An antibody Fv against catechol 2,3-dioxygenase

We begin with an antibody Fv that sits across a helix and the neighbouring strands of catechol 2,3-dioxygenase. The structures we discuss, and every gain or loss in binding, are computed predictions that no measurement has confirmed.

Here is the target: MIKSLAIATVWSTDQERDKKFFVETLGFTERTDMNMGDMRWVTVSPPGQPDVQLTLMRPDGPGLDPESREAVLALVNKGALGAGVFATDDCRGTYAELKAKGVEFVQEPQERPYGIEALFRDPSGNWYSLTQQWDRDDLDMNKPWSGCVDDGADGAAAPGGTGGTGGVS

And here is the starting design: VH: EVKLEESGGGLVQPGGSMKLSCAASGFTLSNYIMDWVRQSPEKGLEWVAEIGPKEDELAIHYAESVKGRFTVSRDDSKSSVYLQMNSLRAEDTGIYYCSGSSLRYWGQGTLVTVSA VL: QVVLTQSPGIMSASPGEKVTITCSASSSVSDVYWFQQKPGTSPKLWIYSTDKLESGVPARFRGSGSGTSYSLTISRMEAEDAATYYCQQKSIGTITFGGGTKLEIK

Modelled complex:
């Protein structure tokens, strides 16, 4: 039977540049960097998760036909691909730290029903969620939001987000 | 900024031992693969040893020419990498560089001379 | 083990000349790195991932190649480019360098 997810793929247009970003800017651990035939195998691990690796893989390697290679490159260059969710205990503090290091954020920290979320890009253009997930015991979904009314919503779009507003009076 | 500084080189007799140190600053050493590379007029640049991050203890590799005689190690609490060199021979003479992140960063080197 | 063979071992070029240094691998590799070294200094990463210039490297430098054949090209030689250039690759459990090419200004 399957035991775990060991390695996931992140598409990269420059493996060296992206390795530097993950290791030096995000604090990941450099795990593997070597030639394996006609591909360069580069992997990194998140802090404190040595059993999980991300492979920084070029789309122009041997795994894709020419048409698929072009399509993946186009999506990466457009910044259209989401490549994961990174957890944090302090989304706003981590945002400020990474912003100061030059990380491109496409969404500043915003509150969601499930926590606080920001979105940032790696140098290839993939985007990631930086999410501080609230403890479910601390959430009270029965309390009305301030300013929420039943006639419309100003809420930001998000998976499982709220579309309405409501008030208590 | 990343800085690597080697020390511990000098003159040693054949069959002797020597320990080189590499002090790192400007990055978190425990996250990096680190290498030793040496240089001589006869052989040019020659890779010697590699040690992976703390979490990958099986990622220690040696050049065939030094296997069994040299031991690479790291002490992340001191931000340092070491090369223990035993049973030294004349052909081990050279400048020894510490290098990090797959040879992206280099120190200034320390000279090791093996001579009777 | 992959053996890297550089050619030429030594060459001279006048200012403005095009320079090409080759690096041949004994078996196919995916990437080659290039290092520049001047006397009395440590090697510097110059070209990474075969064809990408390290920060601060002049645009007159170009890396190219695939498989077993790689090259470093200087479109117009300048006096400051005089140095020894090494190619390098990394495979499982080993790192190998070419023998170096000493490039002199005429």
């Amino acid at each position: 039977m399957i035991k775990s997810l060991a390695i996931a793929t992140v598409w990269s247009t420059d493996q060296e540049r992206d390795k530097k970003f993950f290791v030096e800017t995000l604090g990941f651990t450099e795990r593997t960097d070597m030639n394996m035939g006609d591909m360069r195998w580069v992997t990194v691990s998140p802090p404190g998760q040595p059993d999980v690796q991300l492979t920084l893989m070029r789309p122009d390697g041997p795994g894709l036909d020419p048409e698929s290679r072009e399509a993946v490159l186009a999506l990466v260059n457009k910044g259209a691909l989401g490549a994961g969710v990174f957890a944090t205990d302090d989304c706003r503090g981590t945002y400020a730290e990474l912003k100061a290091k030059g990380v491109e954020f496409v969404q500043e920290p915003q509150e969601r029903p499930y926590g606080i979320e920001a979105l940032f890009r790696d140098p290839s253009g993939n985007w990631y969620s930086l999410t501080q997930q609230w403890d479910r015991d601390d959430l009270d979904m029965n309390k009305p939001w301030s300013g929420c009314v039943d006639d419309g919503a100003d809420g930001a779009a998000a998976p499982g987000g709220t579309g309405g507003t409501g008030g208590v009076s | 900024e990343v800085k690597l500084e080697e020390s511990g080189g000098g003159l040693v007799q054949p069959g002797g031992s020597m320990k080189l140190s590499c002090a790192a600053s400007g990055f978190t050493l425990s996250n990096y693969i680190m290498d030793w590379v040496r240089q001589s007029p006869e052989k040019g640049l020659e890779w010697v040893a590699e040690i992976g991050p703390k979490e990958d203890e099986l990622a220690i590799h040696y050049a065939e020419s030094v296997k069994g005689r040299f031991t690479v190690s790291r002490d992340d609490s001191k931000s340092s990498v070491y090369l223990q060199m035993n049973s030294l021979r004349a052909e081990d003479t050279g400048i020894y560089y510490c290098s990090g992140s797959s040879l992206r960063y280099w120190g200034q080197g320390t000279l090791v001379t093996v001579s009777a | 083990q992959v053996v890297l063979t550089q050619s030429p071992g030594i060459m001279s070029a006048s200012p403005g000349e095009k320079v090409t240094i080759t690096c041949s691998a004994s078996s196919s590799v995916s990437d080659v790195y290039w290092f520049q070294q001047k006397p009395g200094t440590s090697p510097k990463l110059w070209i990474y991932s075969t064809d990408k210039l390290e920060s601060g490297v002049p645009a007159r430098f170009r890396g190219s190649g695939s498989g077993t054949s790689y090259s470093l090209t200087i479109s117009r030689m300048e006096a400051e480019d005089a140095a020894t250039y090494y190619c390098q690759q990394k495979s499982i459990g080993t790192i190998t360098f070419g023998g170096g090419t000493k490039l002199e200004i005429k």

Binder residues carry HC for the heavy chain or LC for the light, and unprefixed residues belong to the target. Numbering runs sequentially along each chain, without an antibody scheme.

HC N31 and HC I33 hydrogen-bond through their backbones to the strand at E30, and LC K90 does the same further along, at N35. On the helix, HC R104 pairs with E16 and HC Y105 with E24. CDR-L1 lies against the turn from G37 to R40, near R58. This is our first working design, and each mutant is built on and compared with the working design of the moment.

1. The binder with HC S102A and LC K90N is predicted to be a far weaker hit. In CDR-H3, alanine gives up serine's hydrogen bonds to K19, E30 and D33. In CDR-L3, asparagine keeps the backbone bonds to N35 but no longer rests against D33. Either loss could matter, and we keep neither change.

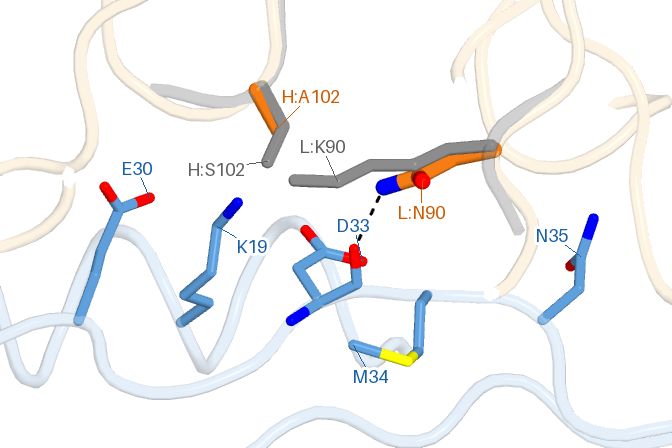
LC K90N and HC S102A beside K19, E30, D33 and N35, with old side chains gray, new ones orange and target residues blue. These views use one predicted model apiece and draw its polar contacts as dashes; the discussion ignores those that don't recur across predictions.

2. HC I33M with HC R104K: a far worse binder, by prediction. Methionine in CDR-H1 meets E30 much as isoleucine does. Lysine in CDR-H3, however, loses arginine's packing and salt bridge with E16 while staying near the positive K20. Keeping the repulsion without the attraction is a plausible cause, though the pair doesn't isolate it.

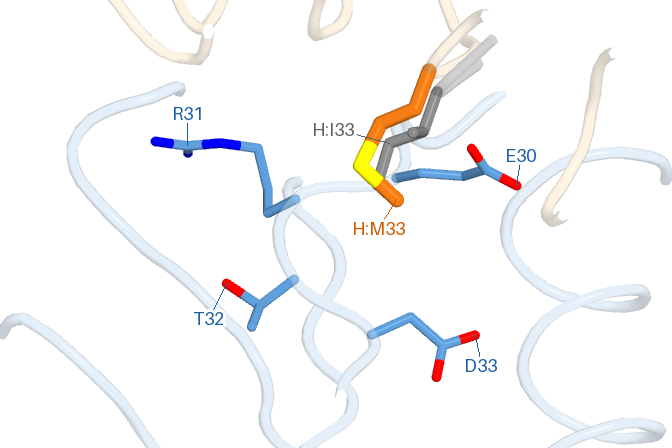
HC I33M beside the target's E30 to D33.

3. Compared with the working design, the binder carrying HC I33R and HC P53T shows a large loss of predicted affinity. Locally, little explains it: arginine adds a hydrogen bond to the R31 backbone, and threonine in CDR-H2 still touches T29. Across the interface, though, LC Y33 and LC S49 lose contacts with R40, so the whole Fv may have shifted.

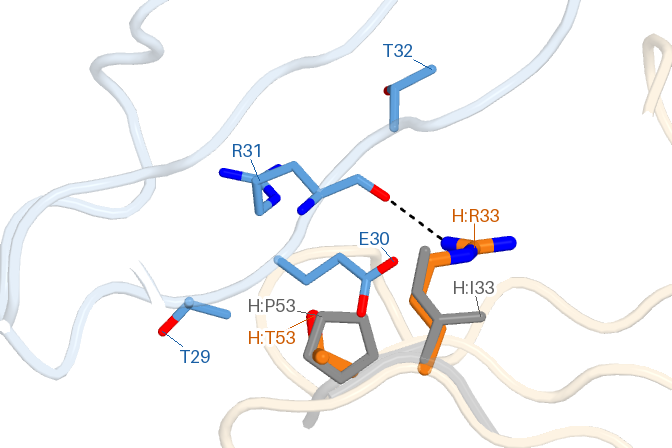
HC I33R and HC P53T beside T29, E30, R31 and T32.

4. Following LC Y33H, the modelled complex shows essentially unchanged binding. This CDR-L1 tyrosine lies against E16 and R40 and hydrogen-bonds to both, whereas the smaller histidine only grazes R40. Those contacts seem to be worth less than they look. With nothing gained, the tyrosine stays.

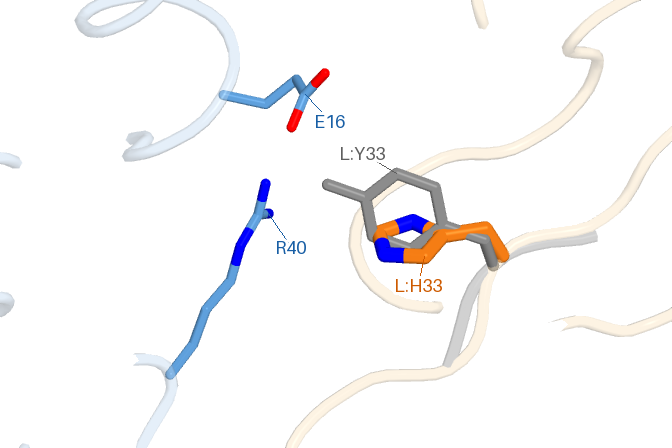
LC Y33H beside E16 and R40.

5. Given HC I33Q and HC Y105I, we expect greatly diminished binding. The original isoleucine leans on E30, and the tyrosine gives E24 a hydrogen bond that a hydrocarbon side chain cannot supply. The mutant can't be placed reliably on the target, so its new contacts are unknown.

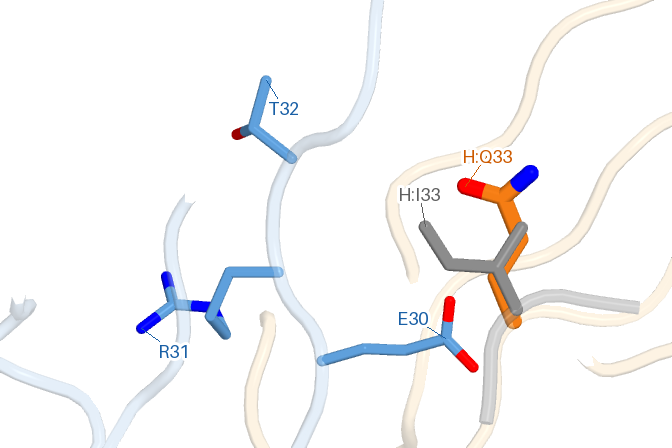
HC I33Q with E30, R31 and T32.

6. HC R104Y with LC K90T is likely a setback. Tyrosine settles against K20, removing the charge repulsion but also the salt bridge to E16. Threonine keeps the backbone bonds to N35 and lets go of D33. Each change gives up an acidic partner, which may explain the decline.

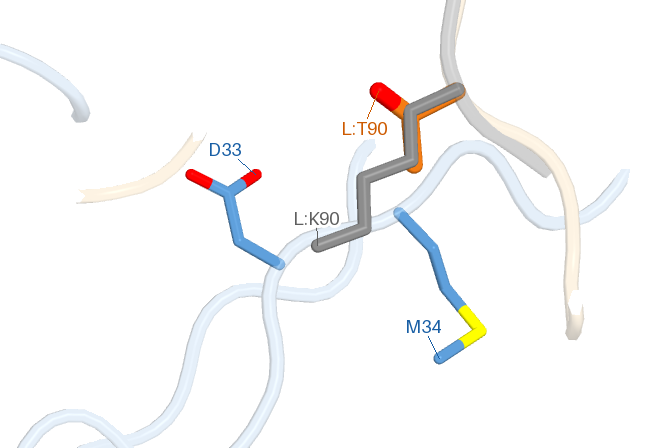
LC K90T beside D33 and M34.

7. The binder with LC S30D is predicted to be a stronger hit. Aspartate keeps serine's backbone bond to G37 and its fit against D38 and M39, and adds a salt bridge to R58. Next door, LC D31 gains a salt bridge to R40, and LC V29 closes onto N35. A small acid appears to suit this arginine-lined corner, and LC S30D joins the working design.

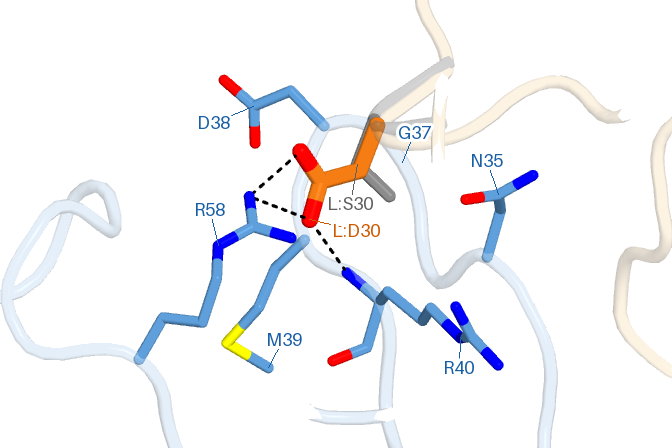
LC S30D beside N35, G37 to R40, and R58.

8. HC Y105D with LC S91I: a worse binder in the calculation. Isoleucine in CDR-L3 picks up packing against N35, but aspartate loses the tyrosine's hold on E24, and HC Y32 slips off that glutamate too. Trading a ring for a short acid near another acid is probably unfavorable.

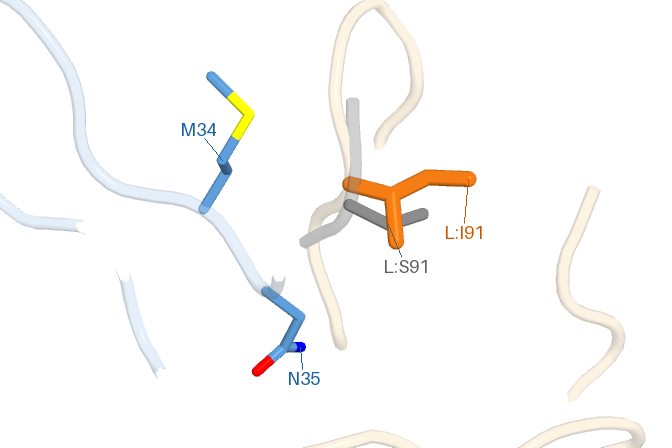
LC S91I beside M34 and N35.

9. Against the working design, the binder carrying LC I92V shows about the same predicted affinity. Valine is a carbon smaller yet still reaches M34, so either branched side chain seems adequate at this CDR-L3 position. We stay with isoleucine.

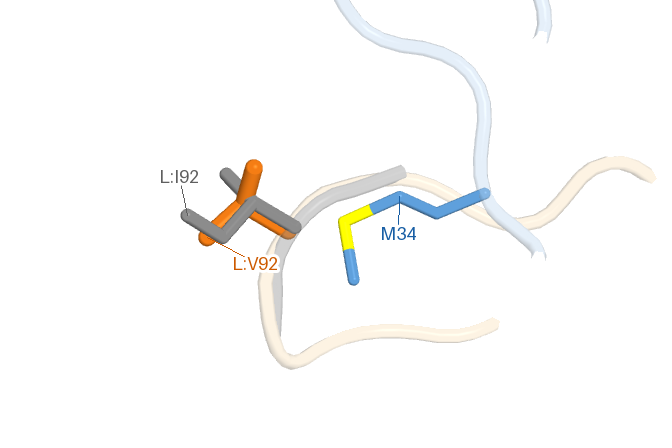
LC I92V beside M34.

10. Following LC D30R and LC S91Q, the complex shows impaired binding in the model. Glutamine, like the serine before it, hardly meets the target. Arginine finds a salt bridge to D60, but it puts positive charge beside R58, and LC D31 loses its bridge to R40. That fits a preference for acid at this corner.

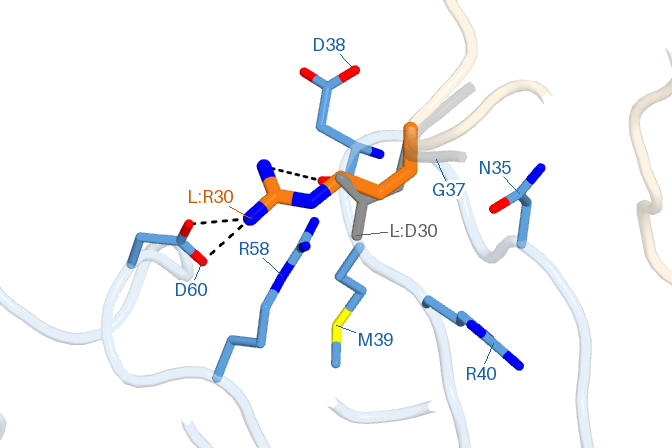
LC D30R beside G37 to R40, R58 and D60.

11. Given HC S101R, the model expects diminished binding. This CDR-H3 serine only brushes K19 and E30. Arginine reaches the helix and pairs with E24, but it also crowds the like-charged K20, while HC N31 loses contact with G27 and F28. The new salt bridge apparently doesn't repay the disturbance.

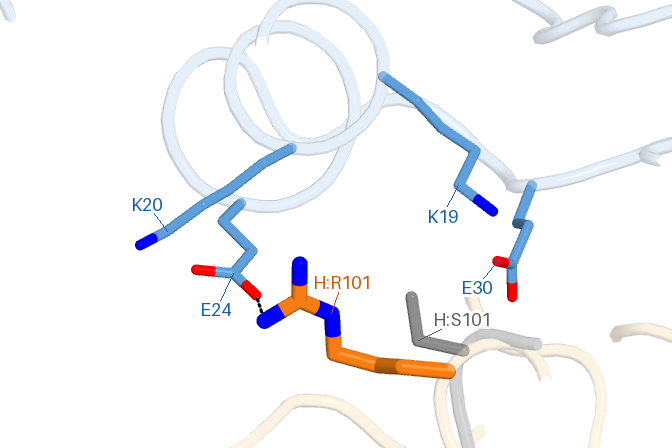
HC S101R beside K19, K20, E24 and E30.

12. LC S49D with LC K90Y is likely a major setback. In the working design, the CDR-L2 serine hydrogen-bonds to R40 and the lysine lies along D33 and M34. A bulky ring may fit poorly there, but no trustworthy arrangement of the complex emerges, so that remains a guess.

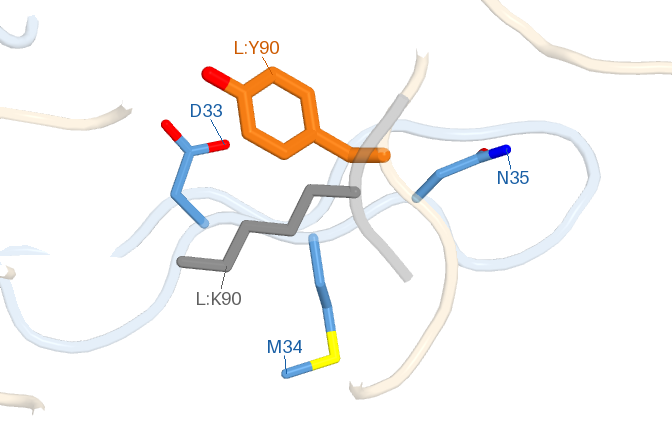
LC K90Y with D33, M34 and N35.

13. The binder with HC P53N and LC Y48G is computed to be a weaker hit. Asparagine preserves proline's contact with T29, while glycine removes the framework ring that rests on E16. Lost packing and a looser backbone are reasonable suspects, although neither change is tested alone.

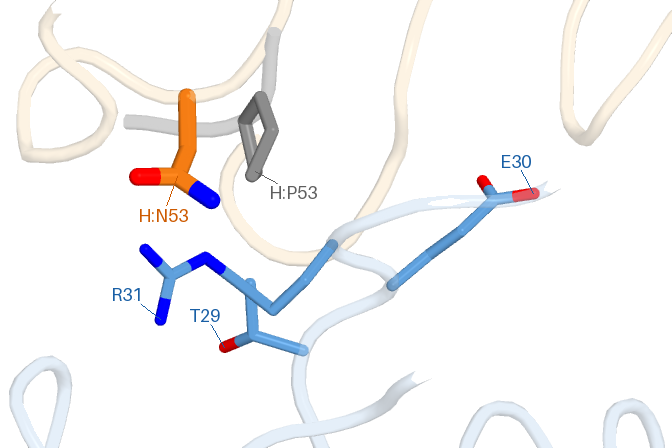
HC P53N beside T29, E30 and R31.

14. LC Y33H with LC K90R: a worse binder, as modelled. Histidine again leaves E16 and scarcely reaches R40, but it was tolerated alone in mutant 4. Suspicion therefore falls on the arginine, or on the combination. Arginine makes the same contacts as lysine, so they don't tell us why.

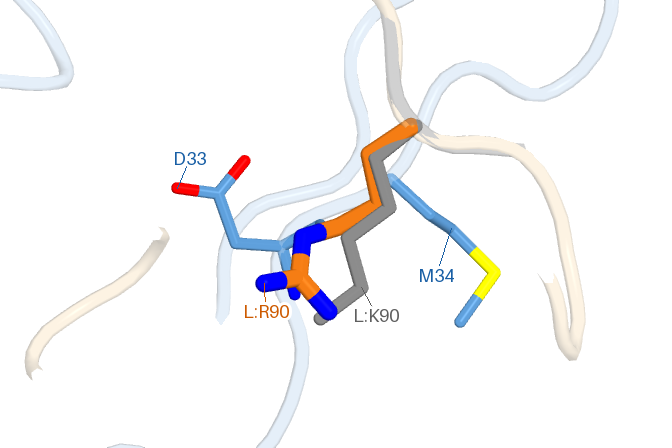
LC K90R beside D33 and M34.

15. Relative to the working design, the binder carrying HC P53R and LC Y48F shows a steep loss of computed affinity. A long cation replaces the compact proline against T29, and the ring beside E16 loses its hydroxyl. The predicted placement is too uncertain to show which matters.

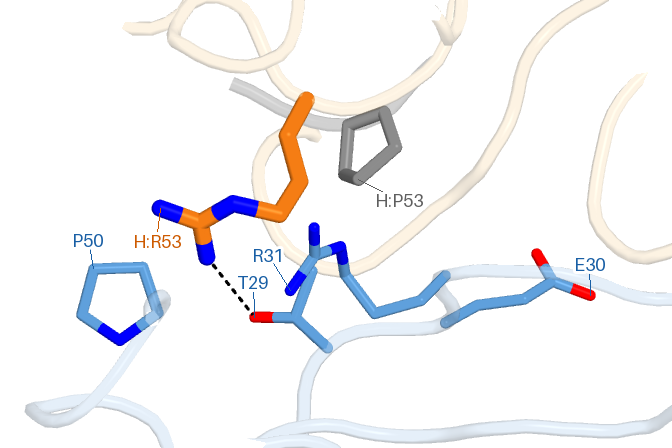
HC P53R with T29, E30, R31 and P50.

16. Following HC D56Y and LC Y33R, predicted binding is about unchanged. In CDR-H2, tyrosine trades the salt bridge with R31 for hydrogen bonds to T29 and S45 and packing against P50. The light-chain arginine forms a salt bridge with E16 but leaves R40. Gains and losses may cancel, and we carry neither change forward.

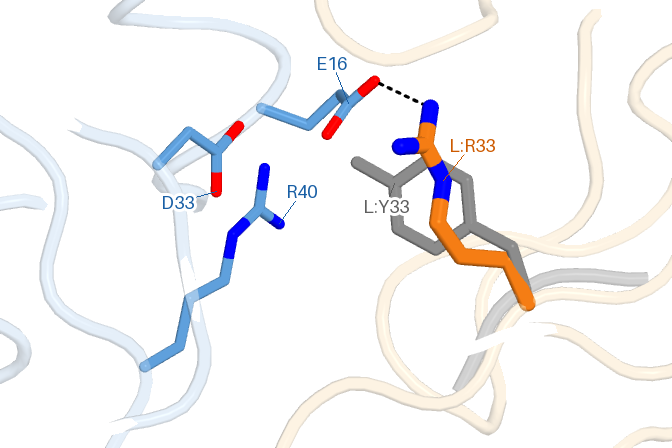
LC Y33R beside E16, D33 and R40.

17. Given HC P53A and HC S102V, the model expects improved binding. Alanine only skims T29 and E30. Valine drops the serine's remaining hydrogen bond, to E30, and makes slight contact with K19 and D33. These thinner contacts don't explain the gain. Perhaps the loops settle better, but we can't credit either change alone, and both are kept.

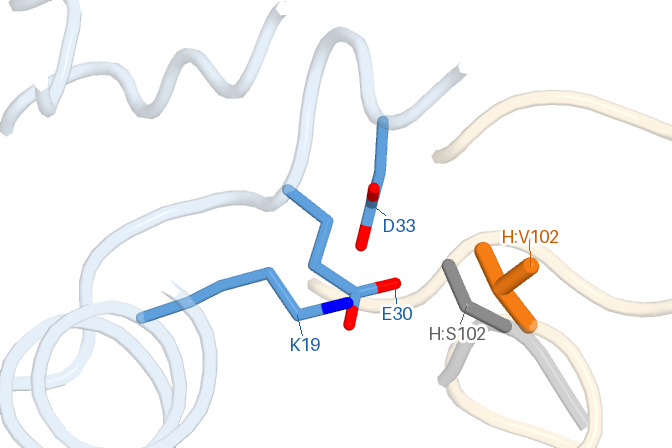
HC S102V beside K19, E30 and D33.

The best design overall thus carries LC S30D, HC P53A and HC S102V, and is predicted to bind far better than the start, with a confidently modelled interface.

Here is its sequence: VH: EVKLEESGGGLVQPGGSMKLSCAASGFTLSNYIMDWVRQSPEKGLEWVAEIGAKEDELAIHYAESVKGRFTVSRDDSKSSVYLQMNSLRAEDTGIYYCSGSVLRYWGQGTLVTVSA VL: QVVLTQSPGIMSASPGEKVTITCSASSSVDDVYWFQQKPGTSPKLWIYSTDKLESGVPARFRGSGSGTSYSLTISRMEAEDAATYYCQQKSIGTITFGGGTKLEIK

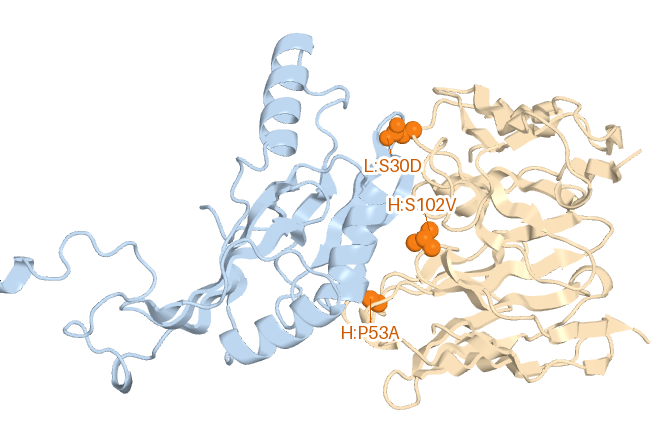
The whole final complex, with the target pale blue, the binder pale orange and the side chains that differ from the start as orange spheres.

So what does this target want? Most clearly, the predictions favor acids at LC 30 and LC 31, facing R58 and R40. They also favor keeping the backbone hydrogen bonds along the strand, from HC N31 and HC I33 to E30 and from LC K90 to N35. On the helix, they favor arginine at HC 104 and tyrosine at LC 48 against E16, and tyrosine at HC 105 against E24. Every mutant replacing HC I33, HC R104, HC Y105, LC Y48 or LC K90 fares worse, though always alongside a second change.

There is latitude at LC 33, and either isoleucine or valine serves against M34 at LC 92. Alanine at HC 53 and valine at HC 102 are favored as a pair. The predictions argue against adding positive charge beside K20 or R58, or an acid beside E24, and against buying a new salt bridge at the expense of the contacts around it.